Reading a nanobody interface on the lysozyme inhibitor domain of Sphingomonas piscis

The target is a C-type lysozyme inhibitor domain-containing protein from Sphingomonas piscis, and the binder is a nanobody. The site poses a problem of charge. Several lysines and arginines crowd a strand-rich surface, with a few acidic residues, small side chains and an exposed tryptophan among them. A binder has to answer the positive charge, cover the long aliphatic parts of those basic side chains, and avoid placing its own charges beside like ones. Every structure and every verdict on binding below was computed; none was measured in the laboratory.

Target sequence: MKSSPWAIGLVALTMCLAGCDLYFSNLQIVNKADSRVVGLTISDGRKTWKLRDLDRGERVTFSGHLSGEGGPNISWTWRGRRFSEDGCYYTSGSPAKGTITIAGEKLRYRCQ
Starting nanobody: EVQLVESGGGLVQAGGSLRLSCVASGITISNNDLAWYRQPPGNERDWVATIDGSEPYYADSVKGRFTVSRDNAKNTLYLQMNSLEPEDTATYYCWDTDNDIWGQGTLVTVSS

Co-folded model of the target and the binder:
């Protein structure tokens, strides 16, 4: 024993609690279409995050810093067709938070 | 015990209207995300409309012609279909996306 891996974990958790909510966007994306969604991405125009594929009823949480101002672009493939819509609005001082639901070819968003 | 039952389908001339009903029993569908899907003969099932709370969403092919609504007191989802065209011919299904329960379908046939 030991530099303790638990001590490192506690420091990381503490930093997240102190600062994460102020500038981190947090979006839950839920597949409520009738079949699998693939190629799911979120973009702020500068960076694109690839998220995991979602079977029917599955969800994934995006956590990250979105640059600039606007709605992040959400893109997905459903039944072999590609779709794209902007999500919840954010600014440098007001990150995007909420739930984005995929309803086949459209999104529904409940922004906070 | 738990079921959704569609009704209101039938034969109608192009340009006509129909109102579909989906009555839930054994569950309460108020506040649930509810959807209409349709399956044209020989084709895959397609999304038609979703209602989340009082917020409706529509596929582009039906927007402006179809209206989804719900009556919580009657535990019923509706689809008002106006300006029907032969391409709207399909079996129409309601779906409680929160409980993952489908109805058995009601056939709509639009003749030219």
């Amino acid at each position: 024993m030991k530099s303790s891996p638990w001590a490192i974990g506690l420091v990381a958790l503490t930093m997240c609690l102190a600062g994460c909510d102020l500038y981190f966007s947090n979006l839950q994306i839920v597949n409520k279409a009738d079949s699998r969604v693939v190629g799911l991405t979120i973009s702020d125009g500068r960076k694109t995050w690839k998220l995991r594929d979602l079977d029917r009823g599955e969800r994934v949480t995006f956590s990250g810093h979105l640059s600039g101002e606007g709605g992040p672009n959400i893109s997905w493939t459903w039944r072999g067709r590609r779709f794209s819509e902007d999500g919840c609005y954010y600014t440098s001082g007001s990150p995007a938070k909420g739930t984005i639901t995929i309803a086949g070819e459209k999104l529904r968003y409940r922004c906070q | 015990e738990v079921q959704l039952v569609e009704s209101g389908g039938g034969l109608v001339q192009a340009g006509g209207s129909l109102r579909l009903s989906c009555v839930a029993s054994g569950i309460t569908i108020s506040n649930n995300d509810l959807a209409w899907y349709r399956q044209p003969p020989g084709n895959e099932r397609d999304w038609v409309a979703t209602i989340d709370g009082s917020e409706p969403y529509y596929a582009d092919s039906v927007k402006g012609r179809f209206t989804v609504s719900r009556d919580n007191a009657k535990n019923t989802l509706y689809l008002q279909m106006n300006s029907l065209e032969p391409e709207d011919t399909a079996t129409y299904y309601c779906w409680d996306t929160d409980n993952d329960i489908w109805g058995q379908g009601t056939l709509v046939t639009v003749s030219s």

In the starting model, binder Asp33 (CDR1) paired with target Lys32 and Arg110, and Asp52 (CDR2) with Arg108 and Arg110. In CDR3, Trp95 covered Lys32, Ala33, Asp34 and Arg56, while Asp98 and Asp100 paired with Lys32 and Arg56. The framework contributed too: Tyr37 and Trp102 lay against target Asp34, and Trp47 against Ala103, Glu105 and Lys106. This design was the first reference.

The first round combined N32K + Y57F + T97D. Asn32 in CDR1 had no steady partner, Tyr57 in CDR2 lay on target Arg108, and Thr97 in CDR3 rested on target Lys32. Predicted affinity fell, and the reference stayed. The model gave no reliable placement for the variant, so its contacts cannot be read; an added lysine facing a basic surface is one plausible cost.

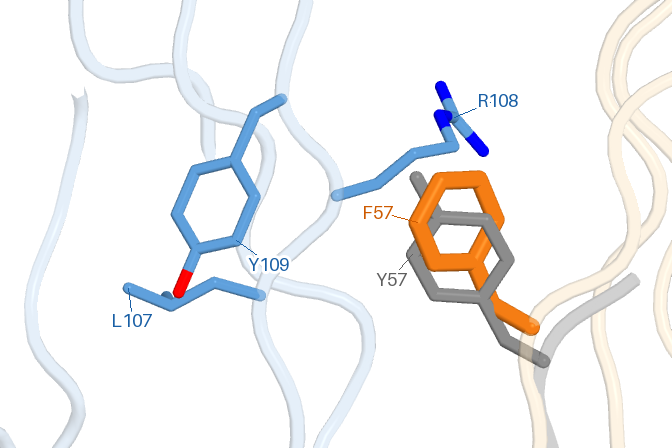
Y57F, with the old side chain in gray, the new one in orange and target residues Leu107, Arg108 and Tyr109 in blue. These views use one predicted model apiece and draw its polar contacts as dashes; only those that persist from model to model count as bonds in the text.

The second round joined D52G + T97V + D100E. Asp52 had paired with target Arg108 and Arg110, Thr97 had touched Lys32, and Asp100 had bridged to Arg56. The set was less likely to bind, by the model, and was dropped. No dependable pose came with it, but glycine has no side chain with which to answer two arginines, which probably hurt.

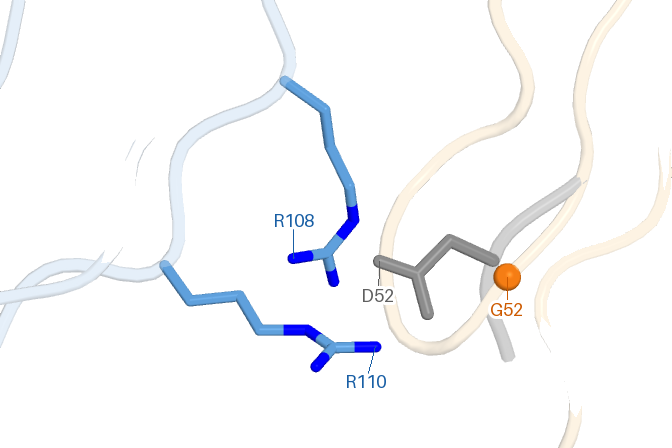
D52G laid onto the earlier design's pose, with target residues Arg108 and Arg110.

Next came Y57I + A59H + W95Q. Tyr57 lay on target Arg108, Ala59 in CDR2 just grazed Glu105, and Trp95 spread over Lys32, Ala33, Asp34 and Arg56. The outcome was a predicted loss, so the reference held. The new contacts could not be resolved; glutamine's smaller, non-aromatic side chain may have covered less of the surface than tryptophan did.

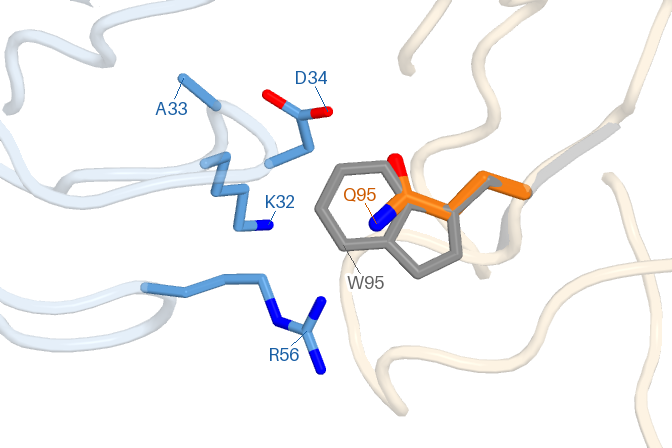
W95Q laid onto the earlier design's pose, with target residues Lys32, Ala33, Asp34 and Arg56.

Round four made D52Q + Y57F + A59P, at the positions facing target Arg108 and Arg110 (Asp52), Arg108 (Tyr57) and, weakly, Glu105 (Ala59). Predicted binding was weaker, and the set was not kept. With the pose uncertain, the likeliest reason is that glutamine is neutral and cannot form the salt bridges aspartate had made.

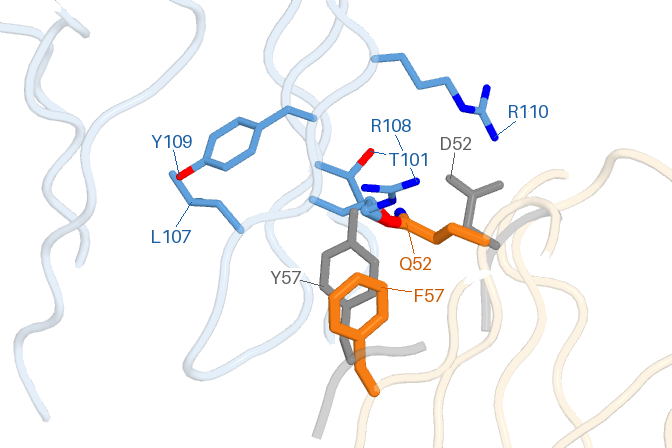
D52Q and Y57F, with target residues Thr101, Leu107, Arg108, Tyr109 and Arg110.

T28D + D33E + D52E followed. Thr28 had no steady contact; Asp33 paired with target Lys32 and Arg110, and Asp52 with Arg108 and Arg110. Although every new residue was acidic, predicted affinity fell and the reference remained. The variant had no trustworthy pose, so the contacts do not say why; adding negative charge was evidently not sufficient.

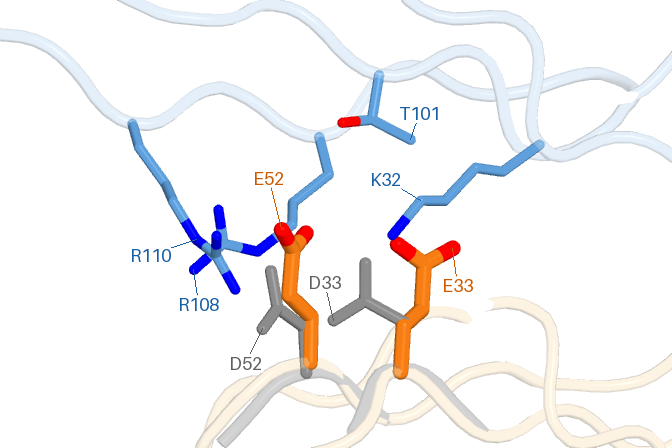
D33E and D52E laid onto the earlier design's pose, with target residues Lys32, Thr101, Arg108 and Arg110.

The sixth round was a single mutation, Y57L, replacing the tyrosine that lay on target Arg108. It brought a large predicted gain and became the new reference. Leu57 still lay on Arg108, so the listed contact is the same and does not explain the size of the gain. A compact aliphatic side chain may simply suit this spot better than a bulky phenol.

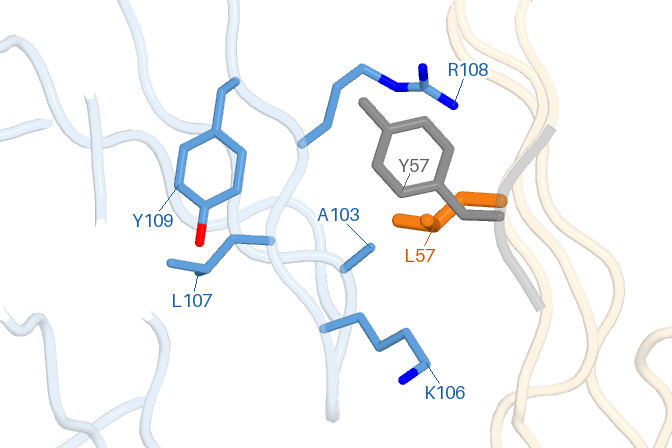
Y57L, with target residues Ala103, Lys106, Leu107, Arg108 and Tyr109.

On that reference, T50V + L57H + Y58D changed three CDR2 neighbors. Thr50 brushed target Ala103 and Arg108, Leu57 lay on Arg108, and Tyr58 lightly met Lys106. The model now predicted a large loss, and Leu57 stayed. No contacts could be assigned with confidence, though histidine is more polar than leucine and would be expected to serve less well as a greasy cover.

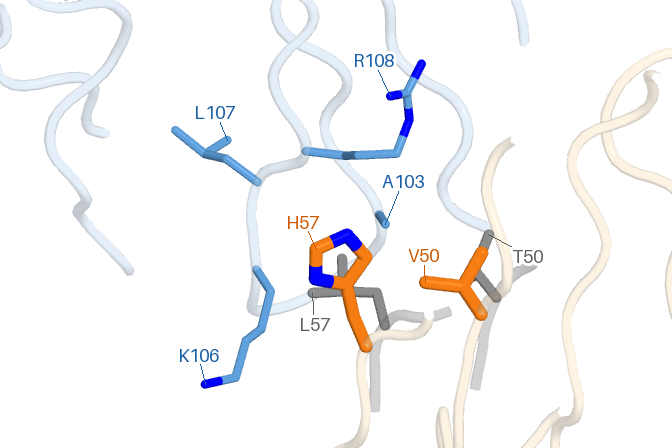
T50V and L57H, with target residues Ala103, Lys106, Leu107 and Arg108.

D52E + T97F + D100N came next. Asp52 paired with target Arg108 and Arg110, Thr97 only skimmed Lys32, and Asp100 bridged to Arg56. Predicted binding was plainly stronger, and all three mutations were carried forward. Glu52 now paired with Lys32 as well as both arginines, Phe97 covered Lys32, Arg56 and Gly57, and Asn100 lay against Arg56 without a salt bridge. Longer acidic reach and a larger aromatic surface probably helped, but the three changes cannot be separated.

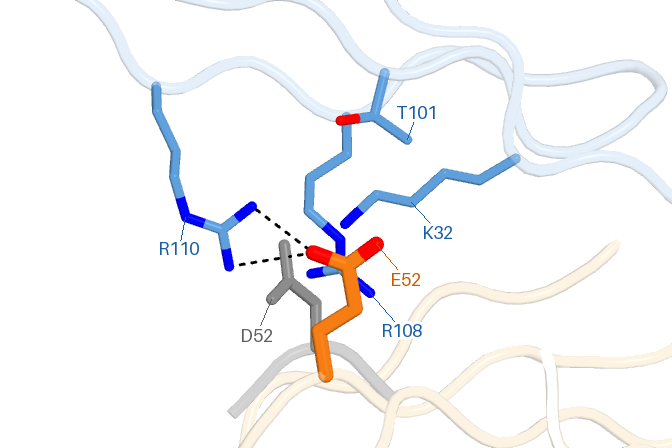
D52E, with target residues Lys32, Thr101, Arg108 and Arg110.

Against this new reference, E52D + W95G + F97Y altered the glutamate paired with Lys32, Arg108 and Arg110, the tryptophan over Ala33, Asp34 and Arg56, and the phenylalanine over Lys32, Arg56 and Gly57. Predicted affinity fell sharply, and the reference stood. The pose was unreliable, but removing the whole tryptophan side chain is a likely contributor.

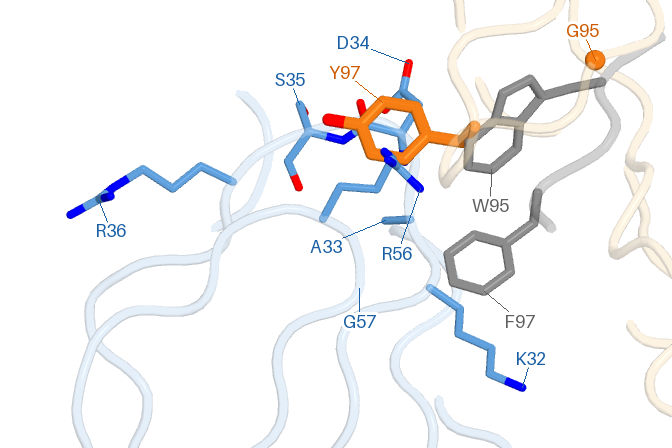
W95G and F97Y laid onto the earlier design's pose, with target residues Lys32, Ala33, Asp34, Ser35, Arg36, Arg56 and Gly57.

P56D acted alone in CDR2, where Pro56 had only slight contact with target Arg108. By the model the variant was much less likely to bind, and proline was retained. Asp56 found no steady partner, and neighboring Glu55 lost its backbone hydrogen bond to Arg108 and its salt bridge with Arg110. Proline's rigidity may help hold this loop in place.

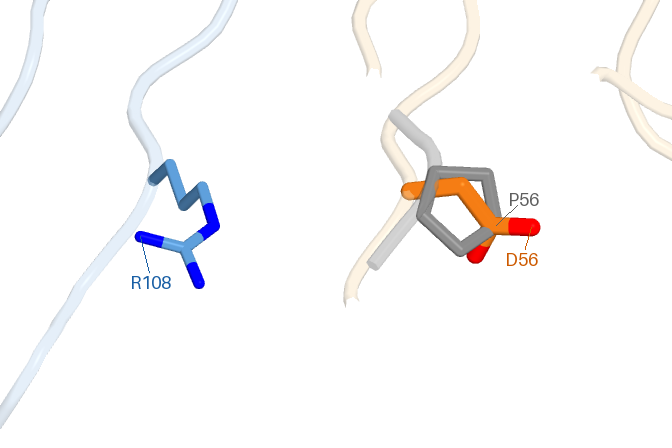
P56D, with target residue Arg108.

The next set was T50M + I51V + L57V. Thr50 and Ile51 made only light contact, the former with target Ala103 and Arg108 and the latter with Arg108, while Leu57 lay on Lys106 and Arg108. Predicted affinity was essentially level, so the reference was left as it was. Met50 covered Lys32, Thr101 and Ala103, but Val57 kept only Arg108, and Glu55 lost its bonds to Arg108 and Arg110. Gains and losses plausibly offset one another.

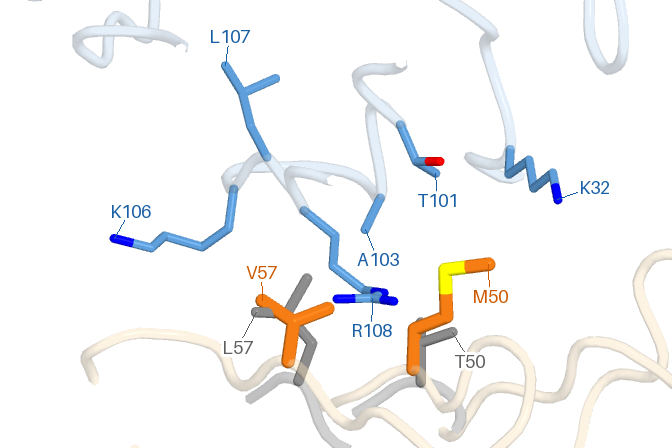
T50M and L57V, with target residues Lys32, Thr101, Ala103, Lys106, Leu107 and Arg108.

D33K + I51V + N100T then replaced an aspartate paired with target Lys32, an isoleucine grazing Arg108 and an asparagine lying on Arg56. A large predicted loss followed, and none was kept. Without a reliable pose the evidence is indirect, but a lysine where aspartate had met Lys32 would be expected to repel it.

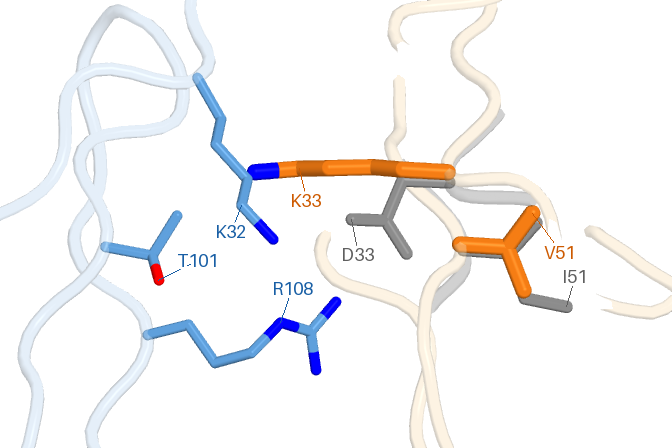
D33K and I51V laid onto the earlier design's pose, with target residues Lys32, Thr101 and Arg108.

W95H was tested by itself, in place of the tryptophan covering target Ala33, Asp34 and Arg56. Predicted binding was far weaker, and Trp95 remained. The model could not place the variant securely, but since nothing else changed, the loss belongs to this substitution; histidine's smaller ring likely covers too little.

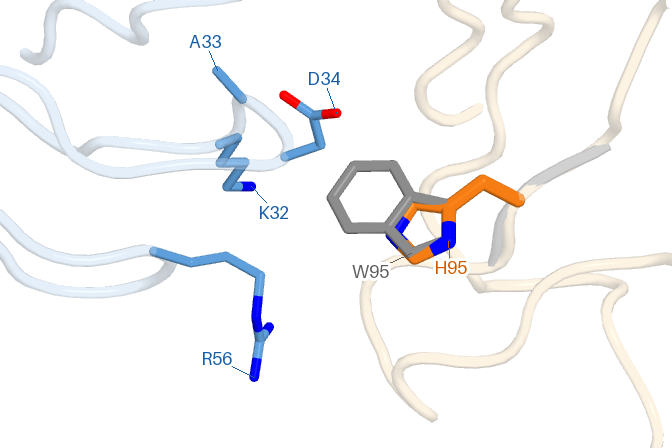
W95H laid onto the earlier design's pose, with target residues Lys32, Ala33, Asp34 and Arg56.

E52D + L57F + F97Y changed the residue paired with target Lys32, Arg108 and Arg110, the leucine on Lys106 and Arg108, and the phenylalanine on Lys32, Arg56 and Gly57. The model predicted a steep drop, and the reference was unchanged. Asp52 kept a salt bridge only with Arg108, while Phe57 also reached Ala103. Aspartate's shorter side chain may explain part of the loss.

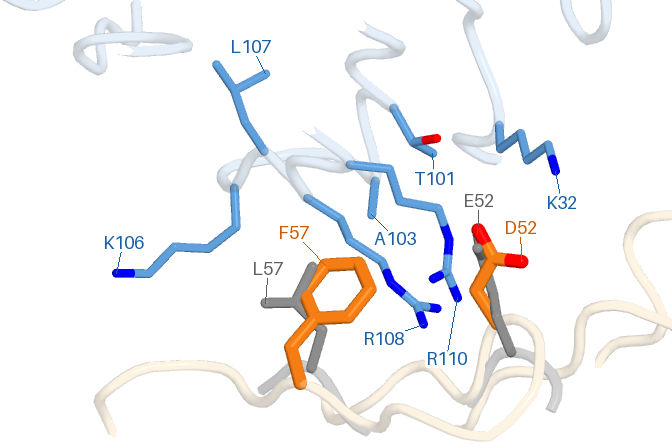
E52D and L57F, with target residues Lys32, Thr101, Ala103, Lys106, Leu107, Arg108 and Arg110.

N100F was a lone change to the asparagine lying on target Arg56. Predicted affinity dropped heavily, so Asn100 stayed. No firm contacts were modelled for Phe100; a large hydrophobic ring may be hard to fit here, even though one was accepted at nearby position 97.

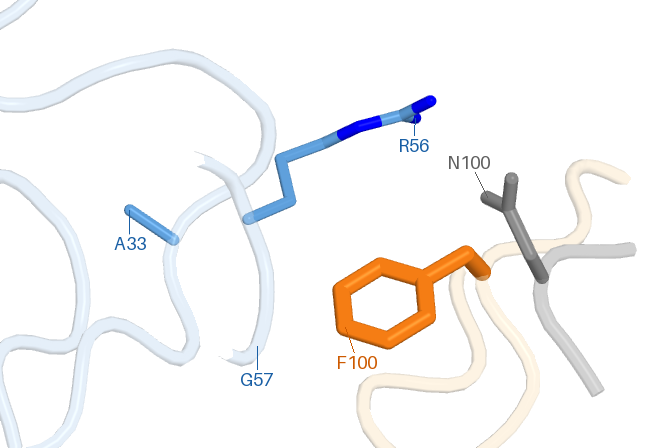
N100F, with target residues Ala33, Arg56 and Gly57.

P56W, also alone, replaced the proline that skimmed target Arg108. This was a predicted loss, smaller than that of P56D, and proline was kept again. Trp56 touched Arg108 no more firmly than before, and Glu44 in the framework lost its salt bridge with Arg79. The extra bulk seems to have bought no useful contact.

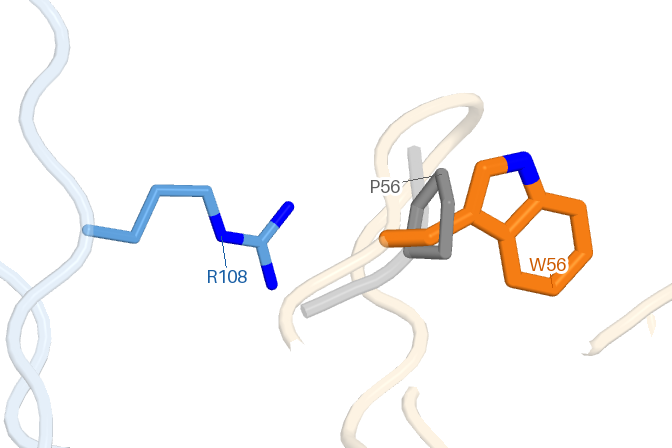
P56W, with target residue Arg108.

D33N + L57P + F97L affected the salt bridge to target Lys32, the cover over Lys106 and Arg108, and the ring over Lys32, Arg56 and Gly57. The set was much less likely to bind, by the model, and was set aside. The pose was unclear, but asparagine is neutral and cannot replace aspartate's salt bridge.

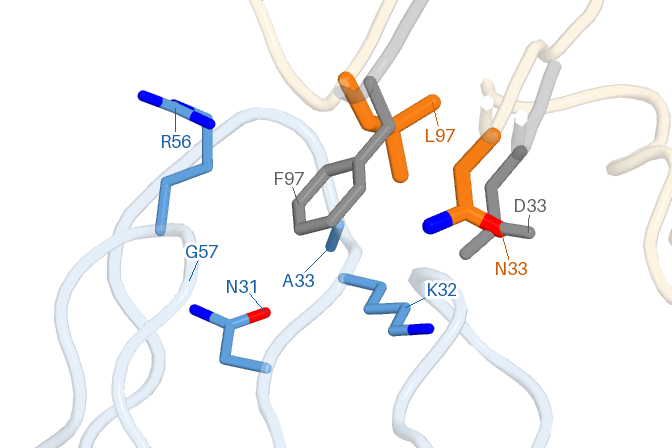
D33N and F97L laid onto the earlier design's pose, with target residues Asn31, Lys32, Ala33, Arg56 and Gly57.

T50F + L57W + F97D replaced a threonine brushing target Ala103 and Arg108, the leucine on Lys106 and Arg108, and the phenylalanine on Lys32, Arg56 and Gly57. Predicted affinity again fell far, leaving the reference in place. The contacts were not resolved; aspartate at 97 gives up the aromatic surface, and that probably mattered more than its charge.

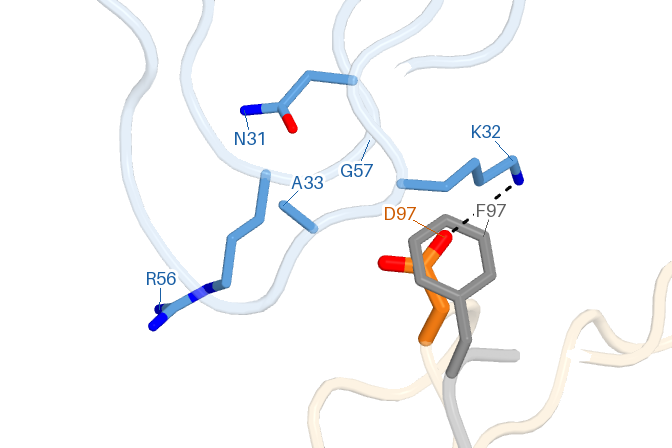
F97D, with target residues Asn31, Lys32, Ala33, Arg56 and Gly57.

L57F + F97Y + N100D touched the same leucine and phenylalanine, plus the asparagine on target Arg56. The result was another large predicted loss, and the reference survived. Asp100 did form a salt bridge with Arg56, but Tyr97 no longer covered that arginine and Phe57 lost Lys106. The regained charge pair apparently did not make up for the lost cover.

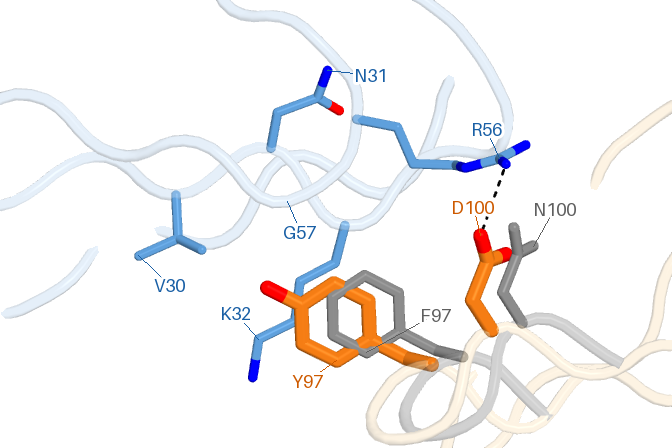
F97Y and N100D, with target residues Val30, Asn31, Lys32, Arg56 and Gly57.

The best design was therefore the one from the eighth round, the start plus Y57L + D52E + T97F + D100N. Its predicted affinity was far above the start's, and the model was moderately confident in its interface.

Final design: EVQLVESGGGLVQAGGSLRLSCVASGITISNNDLAWYRQPPGNERDWVATIEGSEPLYADSVKGRFTVSRDNAKNTLYLQMNSLEPEDTATYYCWDFDNNIWGQGTLVTVSS

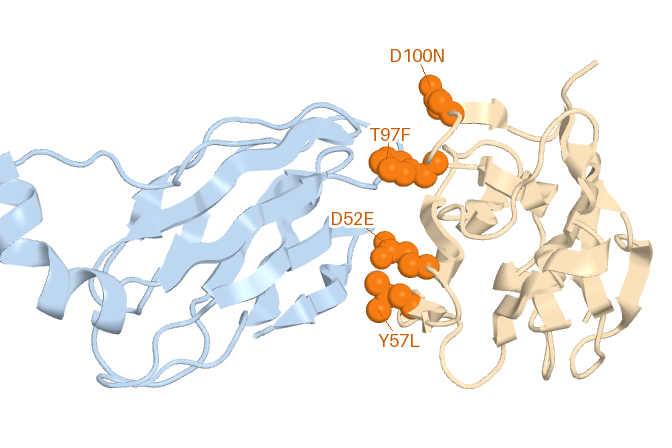
The whole final complex, with the target in pale blue, the binder in pale orange and the side chains that differ from the start as orange spheres.

What this target wants, as far as the predictions go, is acid and grease in separate places. Position 52 favors an acid to meet Lys32, Arg108 and Arg110: glutamate was in the best design, glycine and glutamine appeared only in losing sets, and so did a return to aspartate. Asp33 is best left alone, since glutamate, asparagine and lysine all came in weaker combinations. Position 95 calls for tryptophan, with histidine's isolated failure the clearest evidence. Position 57 favors leucine, the one isolated gain; valine was tolerated within a neutral set, while aromatic, polar and proline replacements came only with losses. Phenylalanine suits position 97 over Lys32, Arg56 and Gly57, although tyrosine, leucine and aspartate were never tested there alone. Asn100 should stay modest in size, as phenylalanine alone was costly. Pro56 should be kept, because both single replacements lost. The predictions advise against lysines facing this basic surface, and against assuming that any extra acid will help: where the charge sits, and what cover it displaces, appears to matter more.